Side-chain substitutions in a minibinder for an ArsR family regulator

The target is an ArsR family transcriptional regulator from Sphingomonadales, or possibly one domain of it: MKPTDLSELKANAASMAQRLKVMSHPERLLMLCRMDEGEASVTELVALTGLSQSGVSQHLALLRAENVVSVRVDANTRWYSLRDPIVSGVIHTLCHLCEVTQAEGACPLPVQKQA

The starting design is a 64-residue minibinder: NEDGLSPSQSRERRRRLRKLLRMGIDYLGKKIERLIAKGDPEDEEELRKAIYYRGLLKKMLANL

Predicted structure:
């Protein structure tokens, strides 16, 4: 991929750096790995992380602000999913490693479910 | 704290996450070596992605 000019290159690099920063949090990365399997509700993410509902919501707001995740509302439920293809690729790589190793307690990320 | 986890629980999850990131960096490093050794022009995009993603994982590790 080649940027069209220097300003776009600088903007893209800064945006990616900020996304990596918000992703580099243990609980946020755990949520992102769950979303690699498909949309997740706040209730599912609370159960997964052990955080409070307000804590999960604050993390999701940070991820949404950086366009790392998106939200879809269906009835009274908010469904969160990965938005950015680069973020998805990073997360998928990590989930694949957890799946292959299957080390109990060594992998903080959920193993992707098989259909 | 804001996350609802004790400080020791947070440190433990961070330590495990660092370990996972190191595994990812090593995995992609080995993948890069295999793609370079194969030298197939059709794998150029896959090689570029592996190099790029490995760099991203290293930055994530540095942030933890």
């Amino acid at each position: 991929m080649k940027p069209t000019d220097l300003s776009e290159l600088k903007a893209n690099a800064a945006s990616m750096a900020q996304r990596l920063k918000v992703m580099s949090h243990p609980e946020r990365l755990l949520m992102l790995c769950r979303m690699d399997e498909g949309e997740a509700s706040v209730t599912e993410l609370v159960a997964l992380t052990g955080l409070s509902q307000s804590g999960v919501s604050q993390h999701l707001a940070l991820l949404r602000a950086e366009n790392v995740v998106s939200v879809r509302v269906d009835a009274n439920t908010r469904w969160y999913s990965l938005r950015d293809p680069i973020v998805s690729g990073v997360i998928h790589t990590l989930c694949h490693l957890c799946e292959v190793t299957q080390a109990e307690g060594a992998c903080p990320l959920p193993v992707q479910k098989q259909a | 704290n804001e996350d609802g986890l004790s400080p020791s629980q947070s440190r433990e999850r961070r330590r495990r996450l660092r370990k996972l990131l190191r595994m990812g960096i090593d995995y992609l490093g080995k993948k890069i070596e295999r793609l370079i050794a194969k030298g197939d022009p059709e794998d150029e995009e896959e090689l570029r992605k592996a190099i790029y993603y490995r760099g991203l994982l290293k930055k994530m590790l540095a942030n933890l």

The site is mostly helical. Target residues L20, M23, I86, V90, L94 and L97 form a hydrophobic surface, joined by P108 from a loop, while the stretch from S24 to E27 offers polar groups and a negative charge. The binder presents two helices to this site. All structures and effects described here are computed from models of the interface, and none is measured. Each mutant is made from the best design so far, the incumbent, and compared with it. Substitutions always refer to the binder.

The first mutant combines K59V and M60Y in helix 2, where K59 lies against target L20 and M60 against target L20, M23 and L29. It ranks lower than the starting design. No reliable pose emerges, but a rigid, hydroxyl-bearing ring may fit this hydrophobic patch less easily than flexible methionine does.

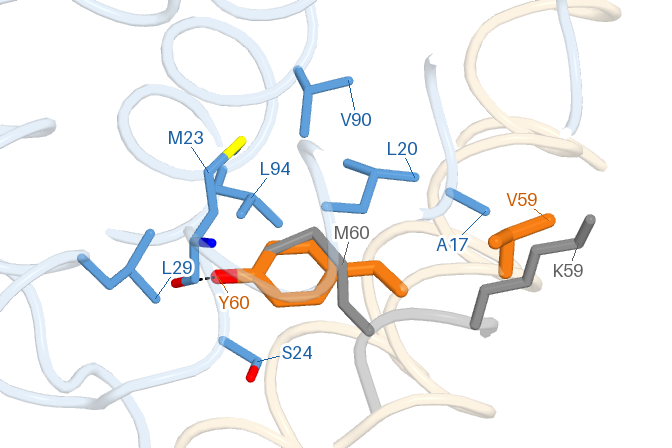
M60Y and K59V near target L20, M23 and L29, with old side chains in gray, new ones in orange and target residues in blue. Here and below, any dashes link polar atoms that lie close in one sampled model; the text goes by what most predictions agree on, which may be fewer bonds.

In helix 1, R16I replaces an arginine that hydrogen-bonds to the backbone of target G105, and Y27W enlarges a ring resting on target L97. The predicted effect is strongly negative. The binder cannot be placed with confidence, so the lost hydrogen-bond donor and the added bulk both remain possible causes.

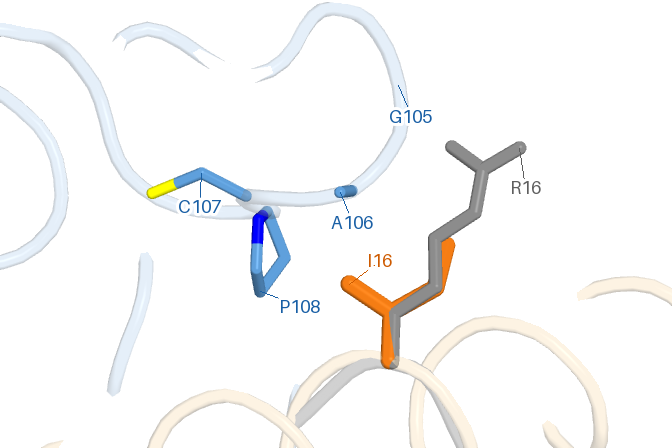
R16I overlaid on the incumbent's pose, beside target G105 to P108.

M60Y is next paired with R13H. Binder R13 touches target P26 and forms a salt bridge with target E27, while M60 occupies the patch around target M23. This mutant ranks far lower and has no dependable pose. Histidine, being shorter and mostly neutral, would probably give up the salt bridge, though its share of the loss is not isolated.

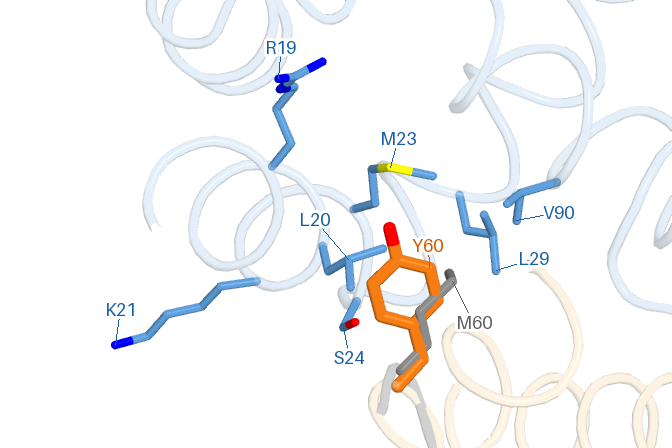
M60Y laid onto the incumbent's pose, among target L20, M23, S24 and L29.

L28K and L57F alter two leucines, the first grazing target T93 and the second lying on target L94. The ranking is essentially unchanged. K28 now meets target T93 and F57 spans target V90, T93 and L94, but binder L56 and M60 lose touch with target L20. Gains in one place seem to be offset in another, and the starting design remains the incumbent.

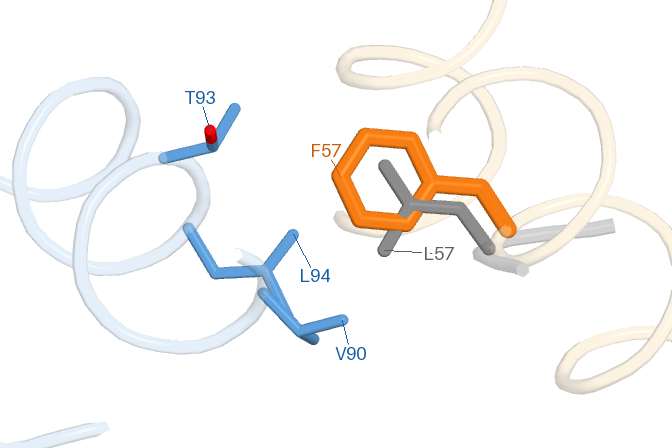
L57F beside target V90, T93 and L94.

Binder L20 sits among target L94, C98 and P108, and binder N63 hydrogen-bonds to target S24. Substituting them with L20E and N63T has a large negative predicted effect. The pose is uncertain, but burying a carboxylate among nonpolar groups is usually costly, and threonine may not reproduce the asparagine's hydrogen bond.

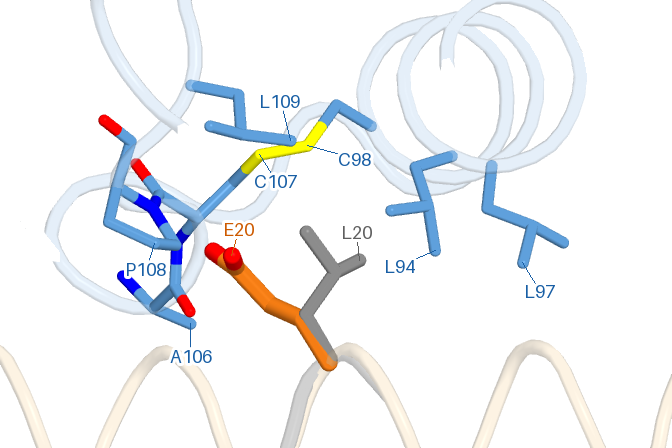
L20E overlaid on the incumbent's pose, near target L94, C98 and P108.

L20M changes the same leucine, together with Y53T, which removes a ring covering target I86, G89 and V90. The mutant ranks lower, again without a trustworthy pose. Methionine stays hydrophobic but differs in shape, and threonine probably covers less surface than tyrosine; either could account for the decline.

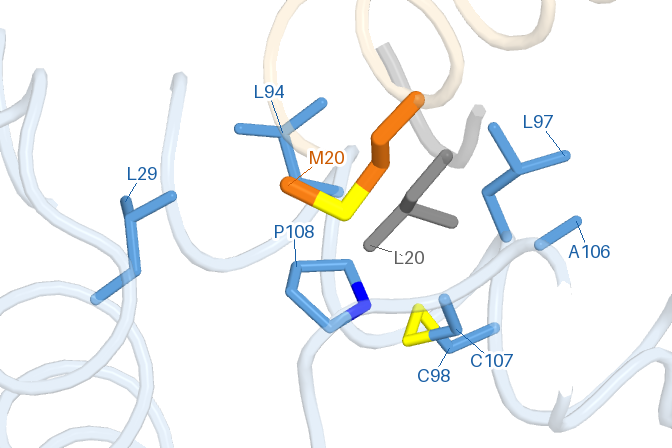
L20M among target L29, L94, C98 and P108.

L56A and L64A shorten a leucine that contacts target L20 and V90 and the terminal leucine that contacts target S24. This mutant ranks far higher and becomes the incumbent. A56 still touches target L20, whereas A64 hardly reaches target S24. Binder M60 leaves target L29 and gains packing and a backbone hydrogen bond with target S24, and binder L17 picks up target H25. Smaller side chains may let the helices settle more favorably, although neither alanine can be credited alone.

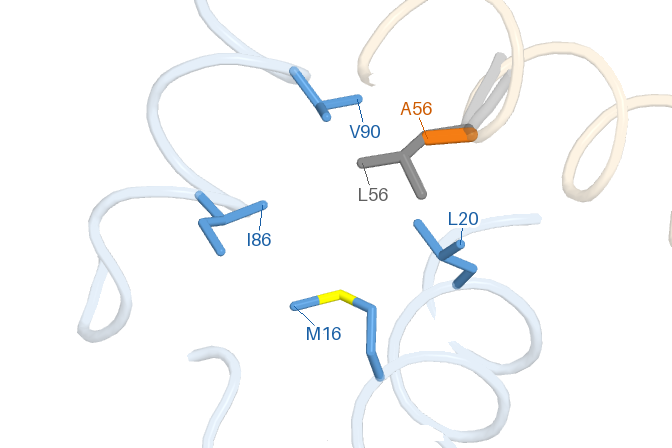
L56A with target M16, L20, I86 and V90.

With both alanines carried forward, L21K puts a charge in place of a leucine on target L94, and K59R modifies the lysine on target L20. The predicted effect is negative and large. No convincing complex is obtained. A plausible cause is the cost of stripping water from a lysine beside target L94, though arginine may also suit its nonpolar neighbor poorly.

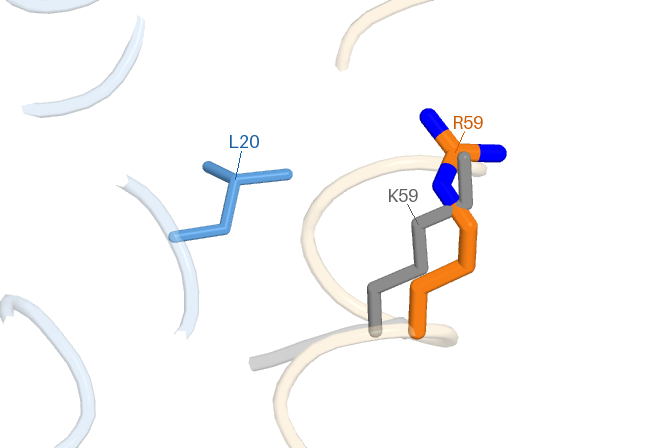
K59R laid onto the incumbent's pose, next to target L20.

G24V adds a side chain where binder G24 only skims target L94 and L97, and L57Y replaces a leucine that contacts target L94. The mutant ranks far lower, and its placement is unresolved. Both substitutions add bulk near the same target leucine, which suggests crowding. Since phenylalanine is tolerated at position 57 in an earlier mutant, a ring alone is an unlikely explanation.

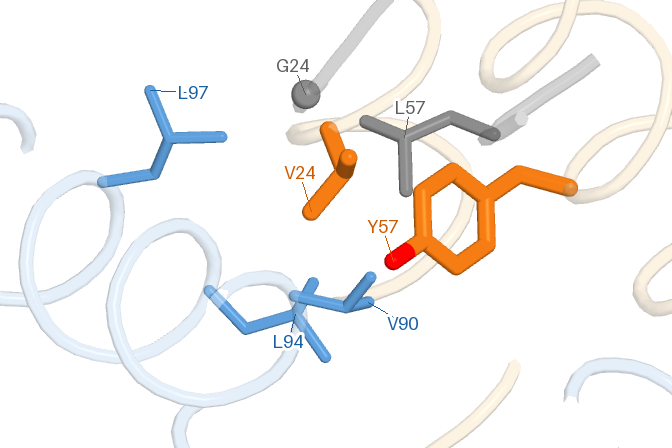
L57Y and G24V around target V90, L94 and L97.

R13M removes the charge paired with target E27, and N63Q lengthens a residue that in this incumbent rests on target K21. The predicted effect is negative. The binder shifts, with M13 lying on target S24, H25, P26 and L29, and Q63 on target M16 and A17. Binder D3 trades target L51 and H59 for target H25 and a salt bridge to R28. Without a polar link to target E27, the binder may slip into a less favorable position.

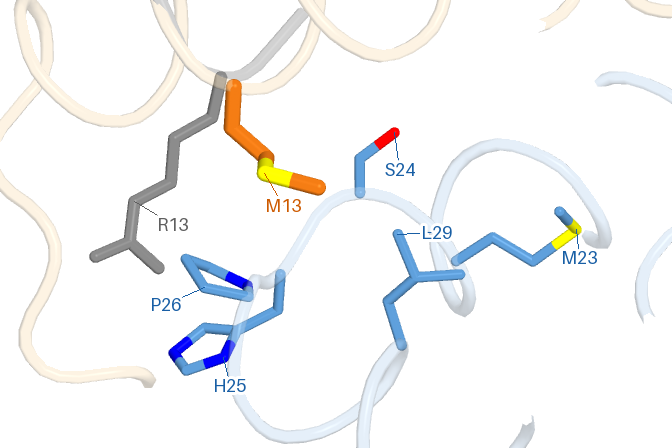
R13M near target S24, H25, P26 and L29, with the old binder laid onto the new pose.

R13N replaces the same salt-bridging arginine, this time alongside M23E at a binder methionine that touches target L97. The mutant ranks about level with the incumbent, which is retained. N13 keeps contact with target P26 and hydrogen-bonds to target E27, while E23 makes little contact. A neutral polar partner for target E27 thus appears adequate, and the methionine's packing seems dispensable.

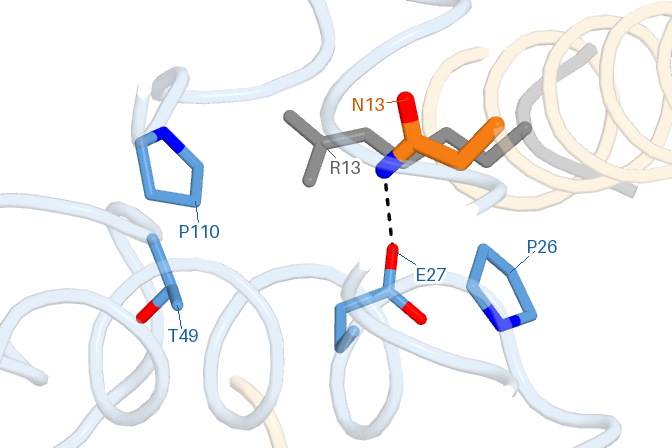
R13N with target P26, E27, T49 and P110.

K59I is a single substitution of the lysine that lies against target L20. It ranks higher and is carried forward. I59 touches the same leucine, so the gain does not come from a new partner. Isoleucine probably offers a better nonpolar surface without bringing a charge close to it. The similar K59V is tested only with M60Y, which may mask any benefit.

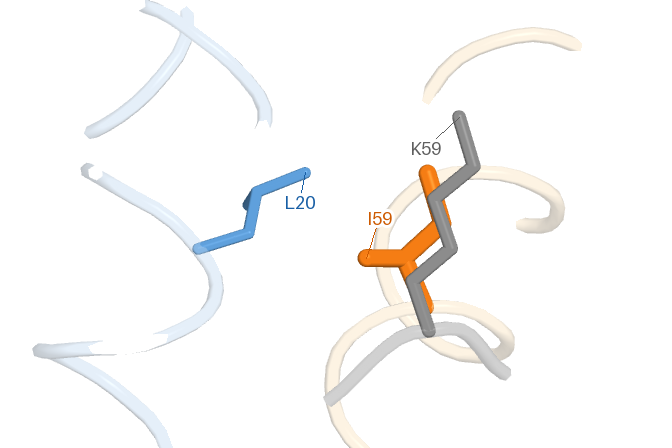
K59I against target L20.

Binder L17 now rests on target S24, H25 and P26, and binder M23 on target T101. With L17Y and M23V, the predicted effect is strongly negative. Y17 keeps those partners and adds target L29, but binder R13 and R14 both lose their packing on target P26, and V23 has no stable contact. The tyrosine may wedge its neighbors away from the proline, although the valine could contribute too.

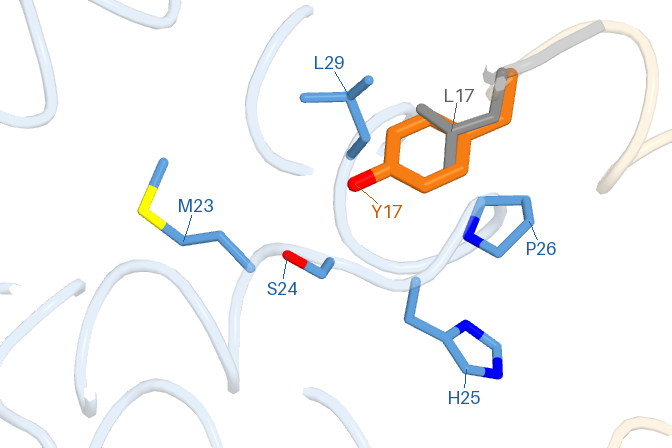
L17Y beside target S24, H25, P26 and L29.

R13K and L57V are conservative substitutions, at the arginine on target P26 and E27 and the leucine on target L94. The pair ranks higher, giving a new incumbent. K13 preserves the salt bridge and the proline contact, V57 stays on target L94, and binder M60 now reaches that leucine as well. The smaller valine may make room for the methionine, but the two substitutions are not tested separately.

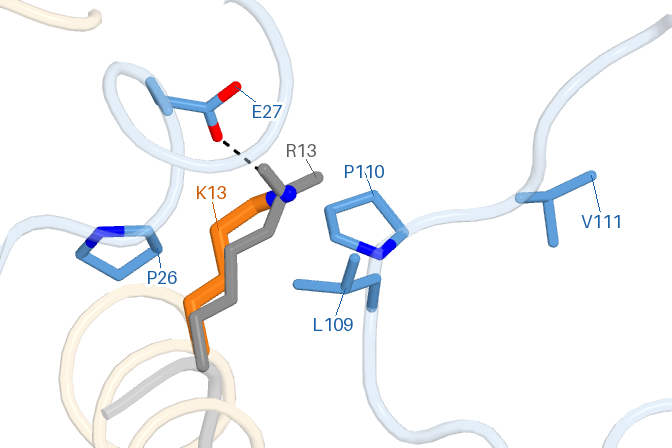
R13K near target P26, E27 and P110.

R16S shortens an arginine that now lies on target P108, and G24V again fills the position next to target L94 and L97. This mutant ranks far lower. S16 still touches target P108 and V24 meets both leucines, yet binder M23 loses target L97 and binder Y27 loses target T93. The valine may act as a spacer that props this part of helix 1 off the surface.

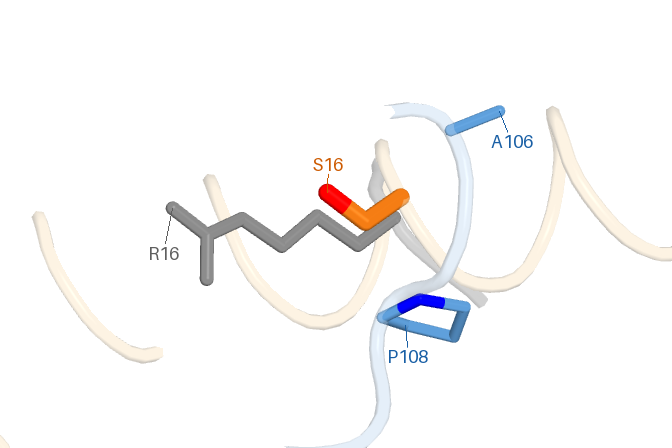
R16S beside target A106 and P108.

M23Y and G24W introduce aromatic rings at the binder methionine on target L97 and T101 and at the glycine near target L94 and L97. The predicted effect is strongly negative. Y23 keeps only target T101, while W24 contacts target L94, L97, C98 and L109. The pose shifts, separating binder L21 from target L94 and binder R14 and L17 from target S24. The new bulk seems to gain local contacts at the expense of established ones.

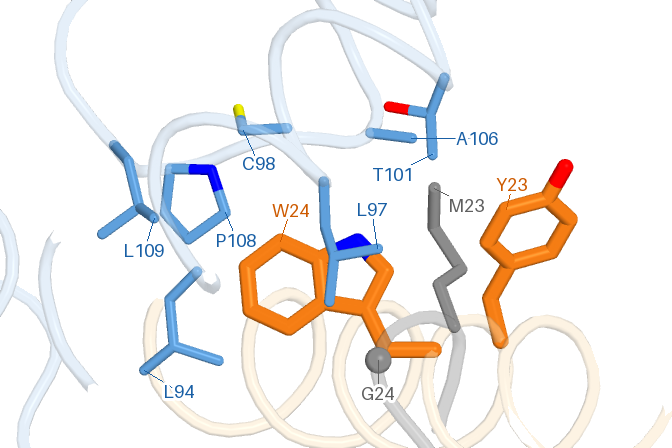
G24W and M23Y among target L94, L97, C98, T101 and L109.

R16S is then made alone, replacing the arginine on target P108. Its predicted effect is neutral, and the incumbent stands. S16 only brushes target G105, A106 and P108, so the arginine's contact appears to matter little. This points to G24V as the main cause of the large loss when the two are combined.

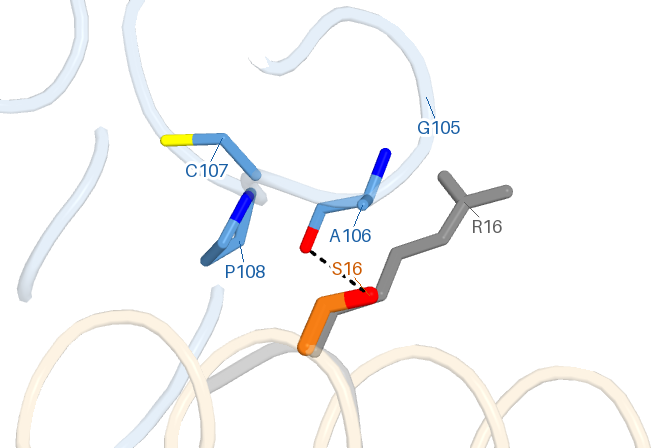
R16S alongside target G105 to P108.

The best design overall carries R13K, L56A, L57V, K59I and L64A, has a confidently predicted interface, and ranks far higher than the start: NEDGLSPSQSREKRRRLRKLLRMGIDYLGKKIERLIAKGDPEDEEELRKAIYYRGAVKIMLANA

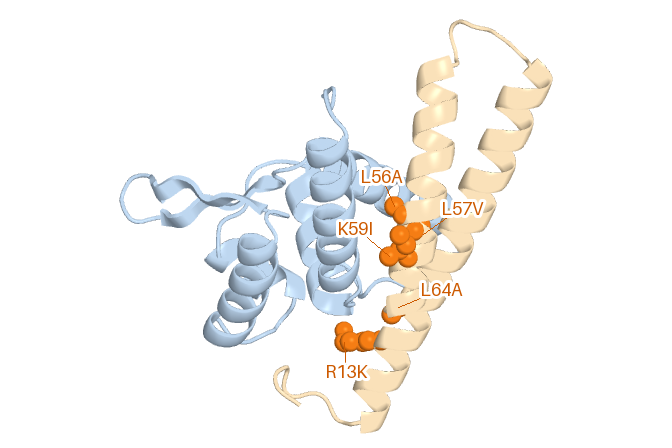
The whole final complex, with the target in pale blue, the binder in pale orange and side chains that differ from the start as orange spheres.

The predictions favor a binder that lays modestly sized hydrophobic side chains against this target. On helix 1, L17 covers target S24 to P26, L20 and L21 meet target L94, and Y27 lies on target T93 and L97. On helix 2, Y52 and Y53 cover target I86, G89 and V90, and the flexible M60 links target L20, M23, S24 and L94. Isoleucine is preferred to lysine at binder position 59. Alanines at 56 and 64 are favored as a pair, as is valine at 57 with lysine at 13, a position best given a salt-bridge or hydrogen-bond partner for target E27. Binder position 16 tolerates serine.

The predictions also favor keeping glycine at binder position 24, since every mutant with a side chain there ranks far lower. On the less direct evidence of paired substitutions, they argue against charges at binder positions 20 and 21 and against tyrosine at 17, 57 and 60. Larger side chains often reach more of this target in the models, but tend to displace contacts that the two helices already make.